Student: The target is the ribonuclease P protein component from Candidatus Wildermuthbacteria.

Target sequence: MLPKAYRLSRETDFRAVLKEHKGFREDGLFLKAKKKSGHSLRFGIVVGKNVSLRATKRNRFRRVVSEALQKKLLEIKEGYDAVLIALPKAELKSLAEAEAVLEKLLRKASLLKHNP

Starting nanobody, numbered sequentially: EVQLVESGGGLVQPGGSLRLSCTTSTSLFIFLPFGWYRQAPGKQRELVASITAGGDTNYADSMKGRFTISRDNARNTVFLEMNNLTTEDTAVYYCNAELPIGRYGKLNYWGQGTQVTVSS

The predicted pose of the binder on its target:
Amino acid sequence: MLPKAYRLSRETDFRAVLKEHKGFREDGLFLKAKKKSGHSLRFGIVVGKNVSLRATKRNRFRRVVSEALQKKLLEIKEGYDAVLIALPKAELKSLAEAEAVLEKLLRKASLLKHNP
Amino acid sequence: EVQLVESGGGLVQPGGSLRLSCTTSTSLFIFLPFGWYRQAPGKQRELVASITAGGDTNYADSMKGRFTISRDNARNTVFLEMNNLTTEDTAVYYCNAELPIGRYGKLNYWGQGTQVTVSS
């Protein structure tokens, strides 16, 4: 579970991120991100019924993505609000799979700190 | 940003047909369920039809058999086919999309509407 400081919590924050023009897709995830002043980093994770009609499956998907994000927090550029949306019928069967997908996705979005 | 633009309204004779379109350039289209609503003068806005992101449809009882909602993900467009129109169908028709964001609520998006007038 992401620490509270790293979570989007307000409808207006979600709306602001989702207004961004560019979106990035990798396997089962879609990402939009908004540059912010300062050093905060916050994520929202959206898993809709188009992934599964079963709430338990949606919650598991959200939990796996949240755990994968938590493991990568130190590798991600500060100063962003971001929203991750699960694609229709998306499946992430393991934490390792989620970490791999997130790595590729964050790289496409230029959100990873560069290796010097 | 999510902007919804309706088109295809106009003047038509009773018994006629119209096809309404709702377009958007948003990259969110494939995630969004859509609905068509209408509002006649002096009446409350009412649901006409809805379609989920996965393509499942729902219709208000009075519209069944006459109206068809569909979506084209390649064109980022939702359609409402209206057949056997009567003067009772005269209204402004609005496109709506919703994005649930869990316990934090949902985001609603509305178009500006397109006028449909059924008159001889």

Tutor: All structures and binding effects here are computed predictions, not measurements.

Student: Binder Ser27 hydrogen-bonds to target Lys32, and binder Leu107 lies against target Glu11, Phe14 and Arg15. If serine 27 to lysine and leucine 107 to phenylalanine were the only differences, would binding remain the same?

Tutor: No, it is predicted to fall sharply, with no reliable pose. Lysine facing lysine may repel, but either change could be responsible.

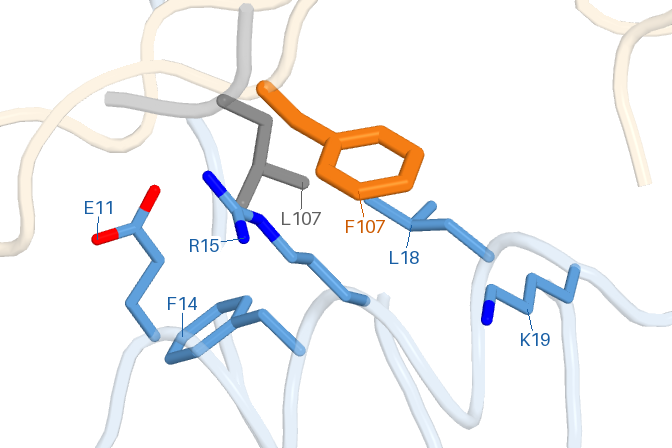
Leucine 107 to phenylalanine near target Glu11, Phe14 and Arg15, with old side chains gray, new ones orange and target residues blue. Throughout, dashed lines are the polar contacts of just the one model drawn; the text goes by what most predictions agree on, which may be fewer bonds.

Student: Binder Gly54 has no steady contact, and Leu99 grazes target Leu18 and Val46. Should glycine 54 to leucine with leucine 99 to phenylalanine keep, gain or lose binding?

Tutor: It is likely to gain, and becomes the working design. Leu54 reaches target Asn50 and Lys89, while Phe99 settles against target Leu18, Val46 and Ile85, plausibly filling that hydrophobic patch better.

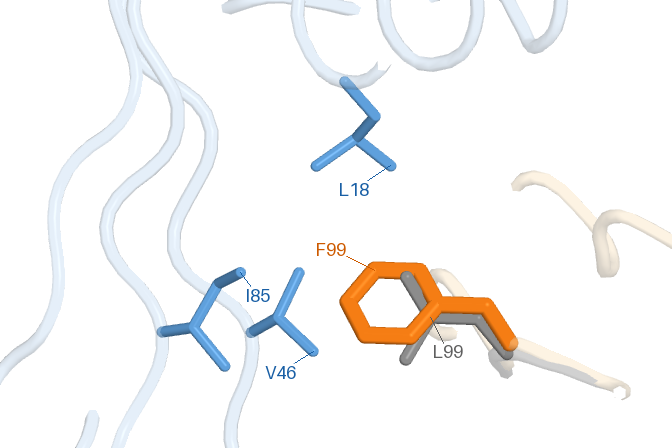
Leucine 99 to phenylalanine near target Leu18, Val46 and Ile85.

Student: Binder Leu28 contacts target Leu18 and Lys32, while Ile30 skims target Arg25, Asn50, Leu87 and Pro88. How do leucine 28 to isoleucine and isoleucine 30 to tryptophan alter the interaction?

Tutor: The predicted interaction is enhanced, and both are carried forward. Both residues meet target Phe30, and Trp30 also covers target Ile85, Leu87 and Pro88. Its broad ring probably buries more nonpolar surface.

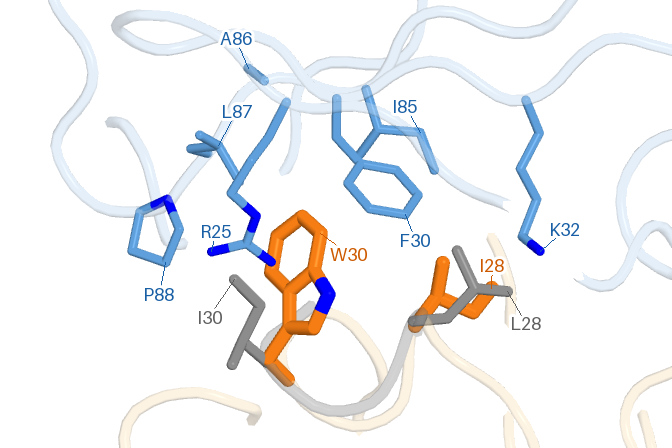
Leucine 28 to isoleucine and isoleucine 30 to tryptophan near target Phe30, Ile85, Leu87 and Pro88.

Student: Binder Arg103 sits near target Arg7, Tyr104 contacts target Ser9, Asn108 makes a backbone hydrogen bond with target Arg15, and Tyr109 brushes target Arg15 and Leu18. How does arginine 103 to asparagine, tyrosine 104 to serine, asparagine 108 to glutamine and tyrosine 109 to glycine rank against the working design?

Tutor: Far below it, with no dependable pose predicted. Losing two aromatic rings may destabilize the binder's CDR3 loop.

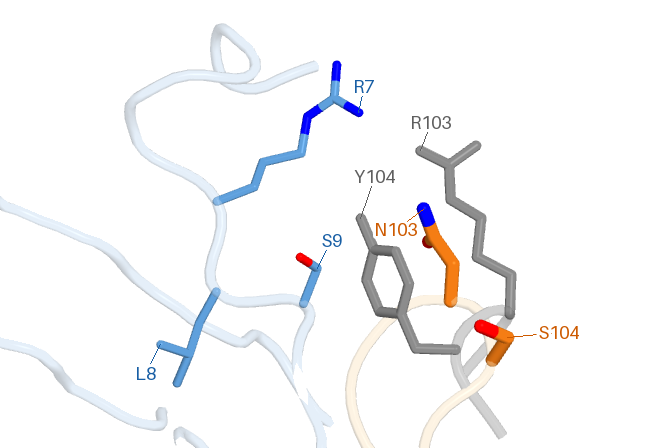
Arginine 103 to asparagine and tyrosine 104 to serine, laid onto the earlier pose near target Arg7 and Ser9.

Student: Binder Trp30 and Phe99 cover hydrophobic patches, Leu54 touches target Asn50, and Tyr104 target Ser9. With tryptophan 30 to isoleucine, leucine 54 to glycine, phenylalanine 99 to leucine and tyrosine 104 to arginine, would binding hold?

Tutor: No, a steep drop is predicted. Binder positions 30, 54 and 104 lose steady contact, and Leu99 retains only target Val46. Lost packing is the likely cause.

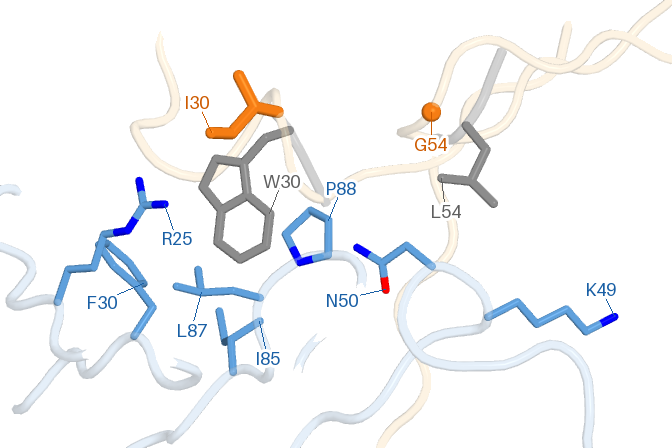
Tryptophan 30 to isoleucine and leucine 54 to glycine near target Phe30, Asn50 and Leu87.

Student: Binder Pro100 only grazes target Val46. Is proline 100 to arginine expected to keep, gain or lose binding?

Tutor: It is likely to lose a great deal, and no convincing pose emerges. Proline may help shape the loop in this design.

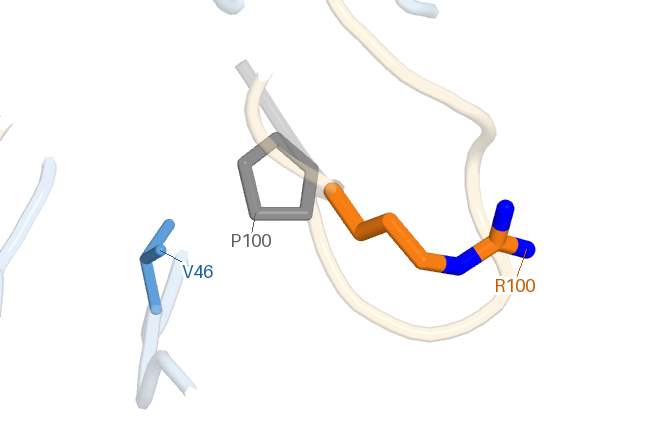
Proline 100 to arginine near target Val46.

Student: Take that proline and binder Tyr109, lightly touching target Arg15 and Leu18. What do proline 100 to isoleucine and tyrosine 109 to glutamate do?

Tutor: The predicted interaction is greatly diminished, leaving no reliable pose. Glutamate could in principle pair with arginine, but losing the proline or the ring may matter more.

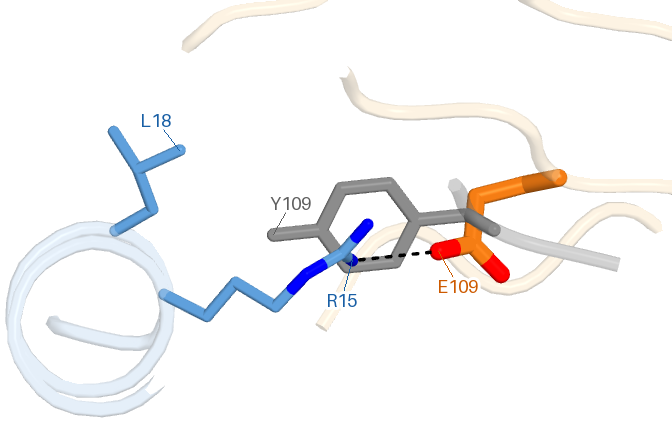
Tyrosine 109 to glutamate near target Arg15 and Leu18.

Student: Binder Phe31 rests on target Val46, Gly48 and Ile85. Where does phenylalanine 31 to tyrosine rank?

Tutor: Below the working design in predicted binding. Tyr31 trades target Gly48 for Asn50, and binder Asn108 loses its hydrogen bond. The added hydroxyl may shift the fit unfavorably here.

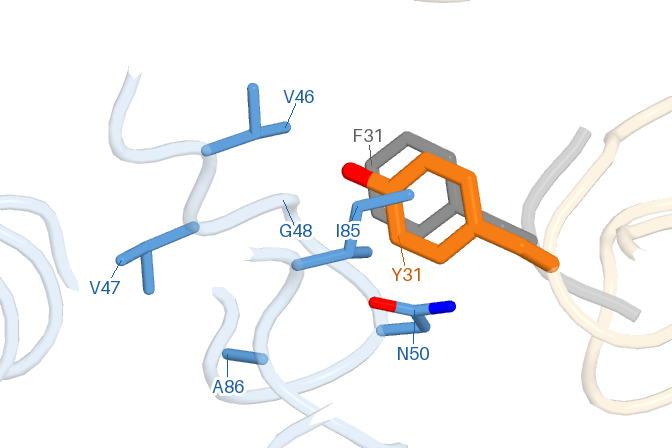
Phenylalanine 31 to tyrosine near target Val46, Gly48, Asn50 and Ile85.

Student: Binder Phe99 spans target Leu18, Val46 and Ile85, and Tyr104 touches target Ser9. Would binding stay the same with phenylalanine 99 to leucine and tyrosine 104 to threonine?

Tutor: No, it is predicted to decrease. Leu99 holds only target Val46, and Thr104 makes no steady contact. Leucine probably underfills the patch, though this mutant cannot separate the two changes.

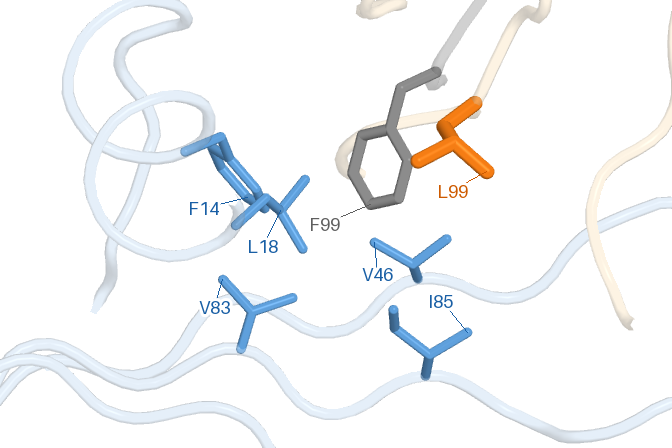
Phenylalanine 99 to leucine near target Leu18, Val46 and Ile85.

Student: Binder Arg103 faces another positive charge, target Arg7. Should arginine 103 to glutamate keep, gain or lose binding?

Tutor: It is likely to keep about the same binding, so the working design stays. Glu103 finds no steady partner, suggesting that the repulsion costs little.

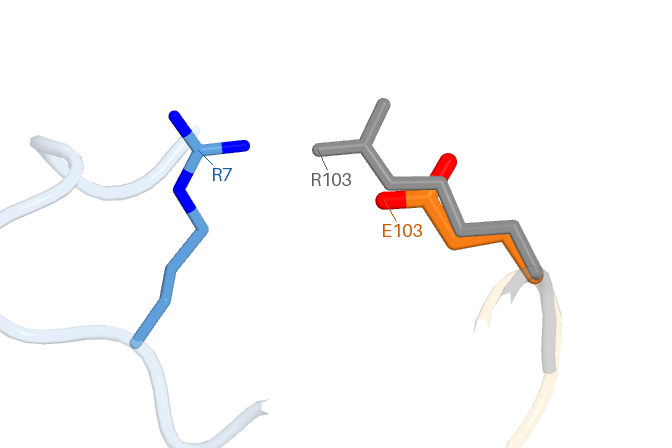
Arginine 103 to glutamate near target Arg7.

Student: Binder Ser27 bonds to target Lys32, and Pro100 skims target Val46. How do serine 27 to lysine and proline 100 to valine alter the interaction?

Tutor: It is severely diminished in the prediction, without a trustworthy pose. Charge repulsion, altered loop shape or both could contribute.

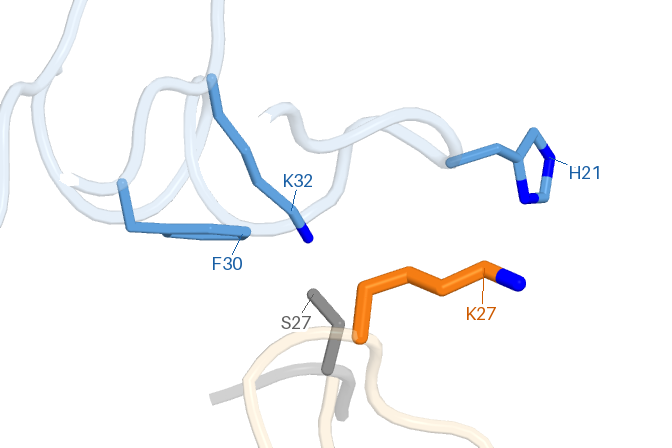
Serine 27 to lysine near target His21, Phe30 and Lys32.

Student: Binder Gly105 makes no steady contact. How does glycine 105 to arginine rank?

Tutor: Above the working design in predicted binding, so it is adopted. Arg105 hydrogen-bonds to the backbone of target Ser9, probably anchoring the loop. Meanwhile binder Tyr104 leaves that serine, and Arg103 moves away from target Arg7.

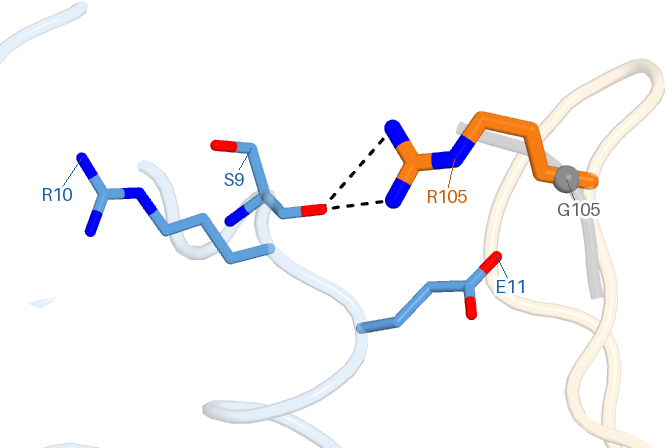
Glycine 105 to arginine near target Ser9, Arg10 and Glu11.

Student: Binder Pro100 still grazes target Val46. If proline 100 to arginine were the only difference now, would binding be unchanged?

Tutor: No, a decrease is predicted. Arg100 also just skims that valine, and binder Tyr109 gains contact with target Arg15. The contacts don't explain the loss.

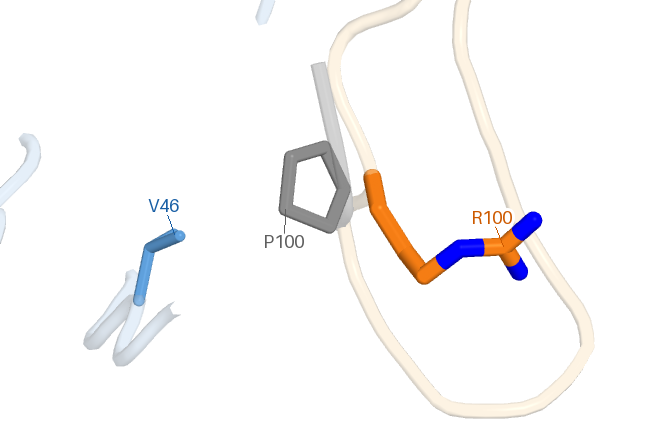
Proline 100 to arginine near target Val46.

Student: Binder Phe31 contacts target Val46, Gly48, Asn50 and Ile85, and Asn108 bonds to target Arg15. Should phenylalanine 31 to tyrosine with asparagine 108 to threonine keep, gain or lose binding?

Tutor: It is likely to lose. Thr108 preserves the backbone bond, while Tyr31 hydrogen-bonds to target Gly48's backbone but packs only against Val46 and Ile85. The new bond may not repay the lost packing.

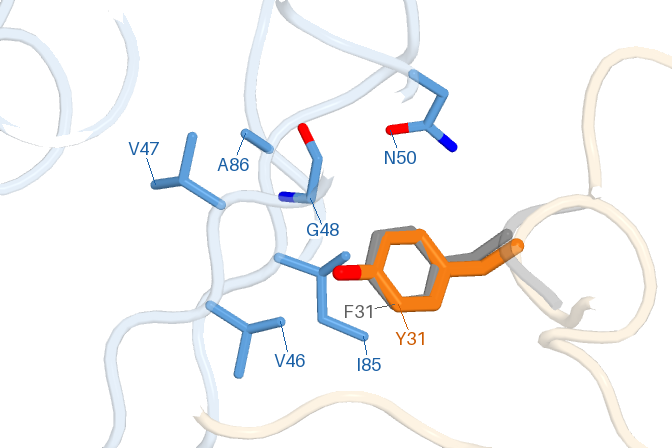
Phenylalanine 31 to tyrosine near target Val46, Gly48 and Ile85.

Student: Binder Ile101 touches target Glu11 and Phe14, and Leu107 target Glu11 and Arg15. What do isoleucine 101 to valine and leucine 107 to arginine do?

Tutor: The predicted interaction is greatly diminished. Arg107 forms a salt bridge with target Glu11 but sits near target Arg15. Val101 loses target Phe14, and binder Phe99 leaves target Val46 and Ile85. Repulsion and disrupted packing probably outweigh the bridge.

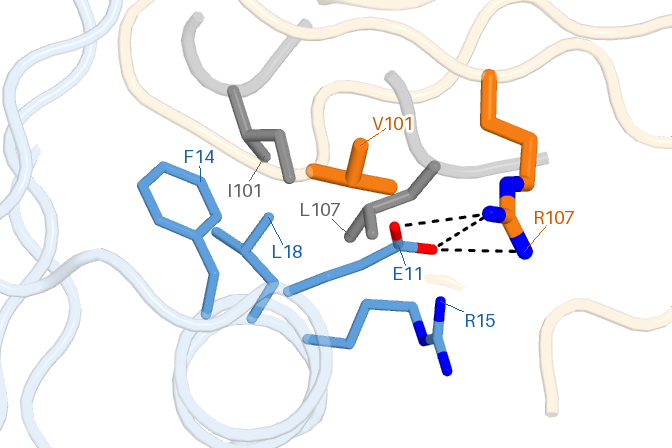
Isoleucine 101 to valine and leucine 107 to arginine near target Glu11, Phe14 and Arg15.

Student: Binder Phe31, Pro100 and Asn108 retain their contacts, and Pro33 has no steady one. How does phenylalanine 31 to tyrosine, proline 33 to alanine, proline 100 to arginine and asparagine 108 to threonine rank?

Tutor: Above the working design in predicted binding, and all four are kept. Tyr31 contacts target Val46 and Ile85, Ala33 remains without a partner, and Arg100 and Thr108 touch only lightly. Binder Glu1, Ile28 and Leu54 gain contacts with target Lys19, Leu18 and Lys49, respectively. Three of these changes appeared in poorer mutants, so the loops may resettle together; Ala33 is never tested alone.

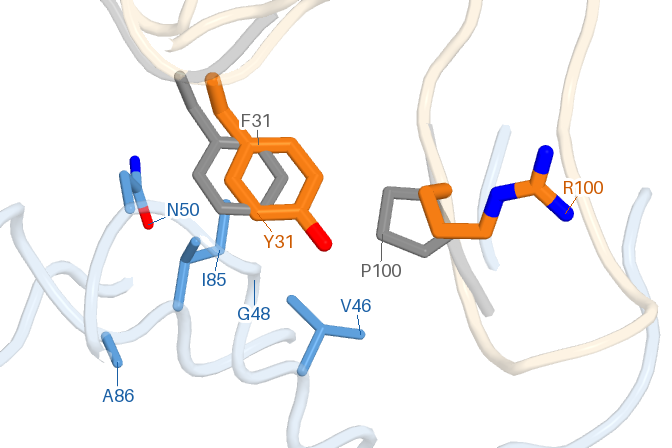
Phenylalanine 31 to tyrosine and proline 100 to arginine near target Val46, Gly48 and Ile85.

Student: Which design is best overall?

Tutor: That last mutant, predicted to bind far better than the start: EVQLVESGGGLVQPGGSLRLSCTTSTSIFWYLAFGWYRQAPGKQRELVASITALGDTNYADSMKGRFTISRDNARNTVFLEMNNLTTEDTAVYYCNAEFRIGRYRKLTYWGQGTQVTVSS

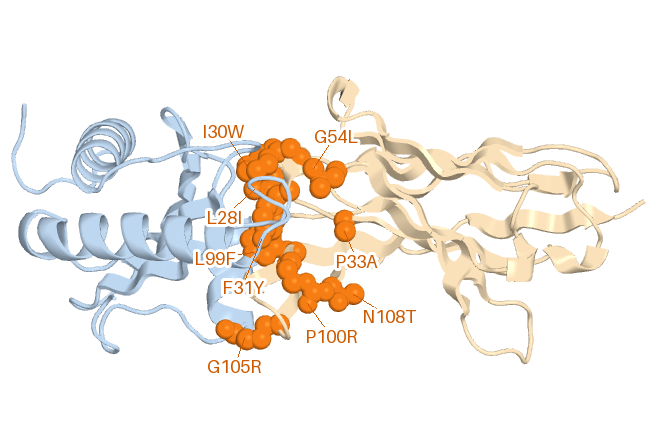
The final complex, target pale blue and binder pale orange, with changed side chains as orange spheres.

Student: What does this target want from a binder?

Tutor: The predictions favor aromatic rings at binder positions 30, 31 and 99, covering target Leu18, Phe30, Val46, Ile85, Leu87 and Pro88. Around them, they favor aliphatic side chains at 28, 54, 101 and 107, serine at 27 for target Lys32, and arginine at 105 for target Ser9's backbone.

They argue against shrinking those rings or placing positive charges at binder 27 and 107, although that evidence comes from combined changes. Replacing binder Phe31 or Pro100 alone is disfavored, yet both replacements belong to the best combination, so judge such changes in context.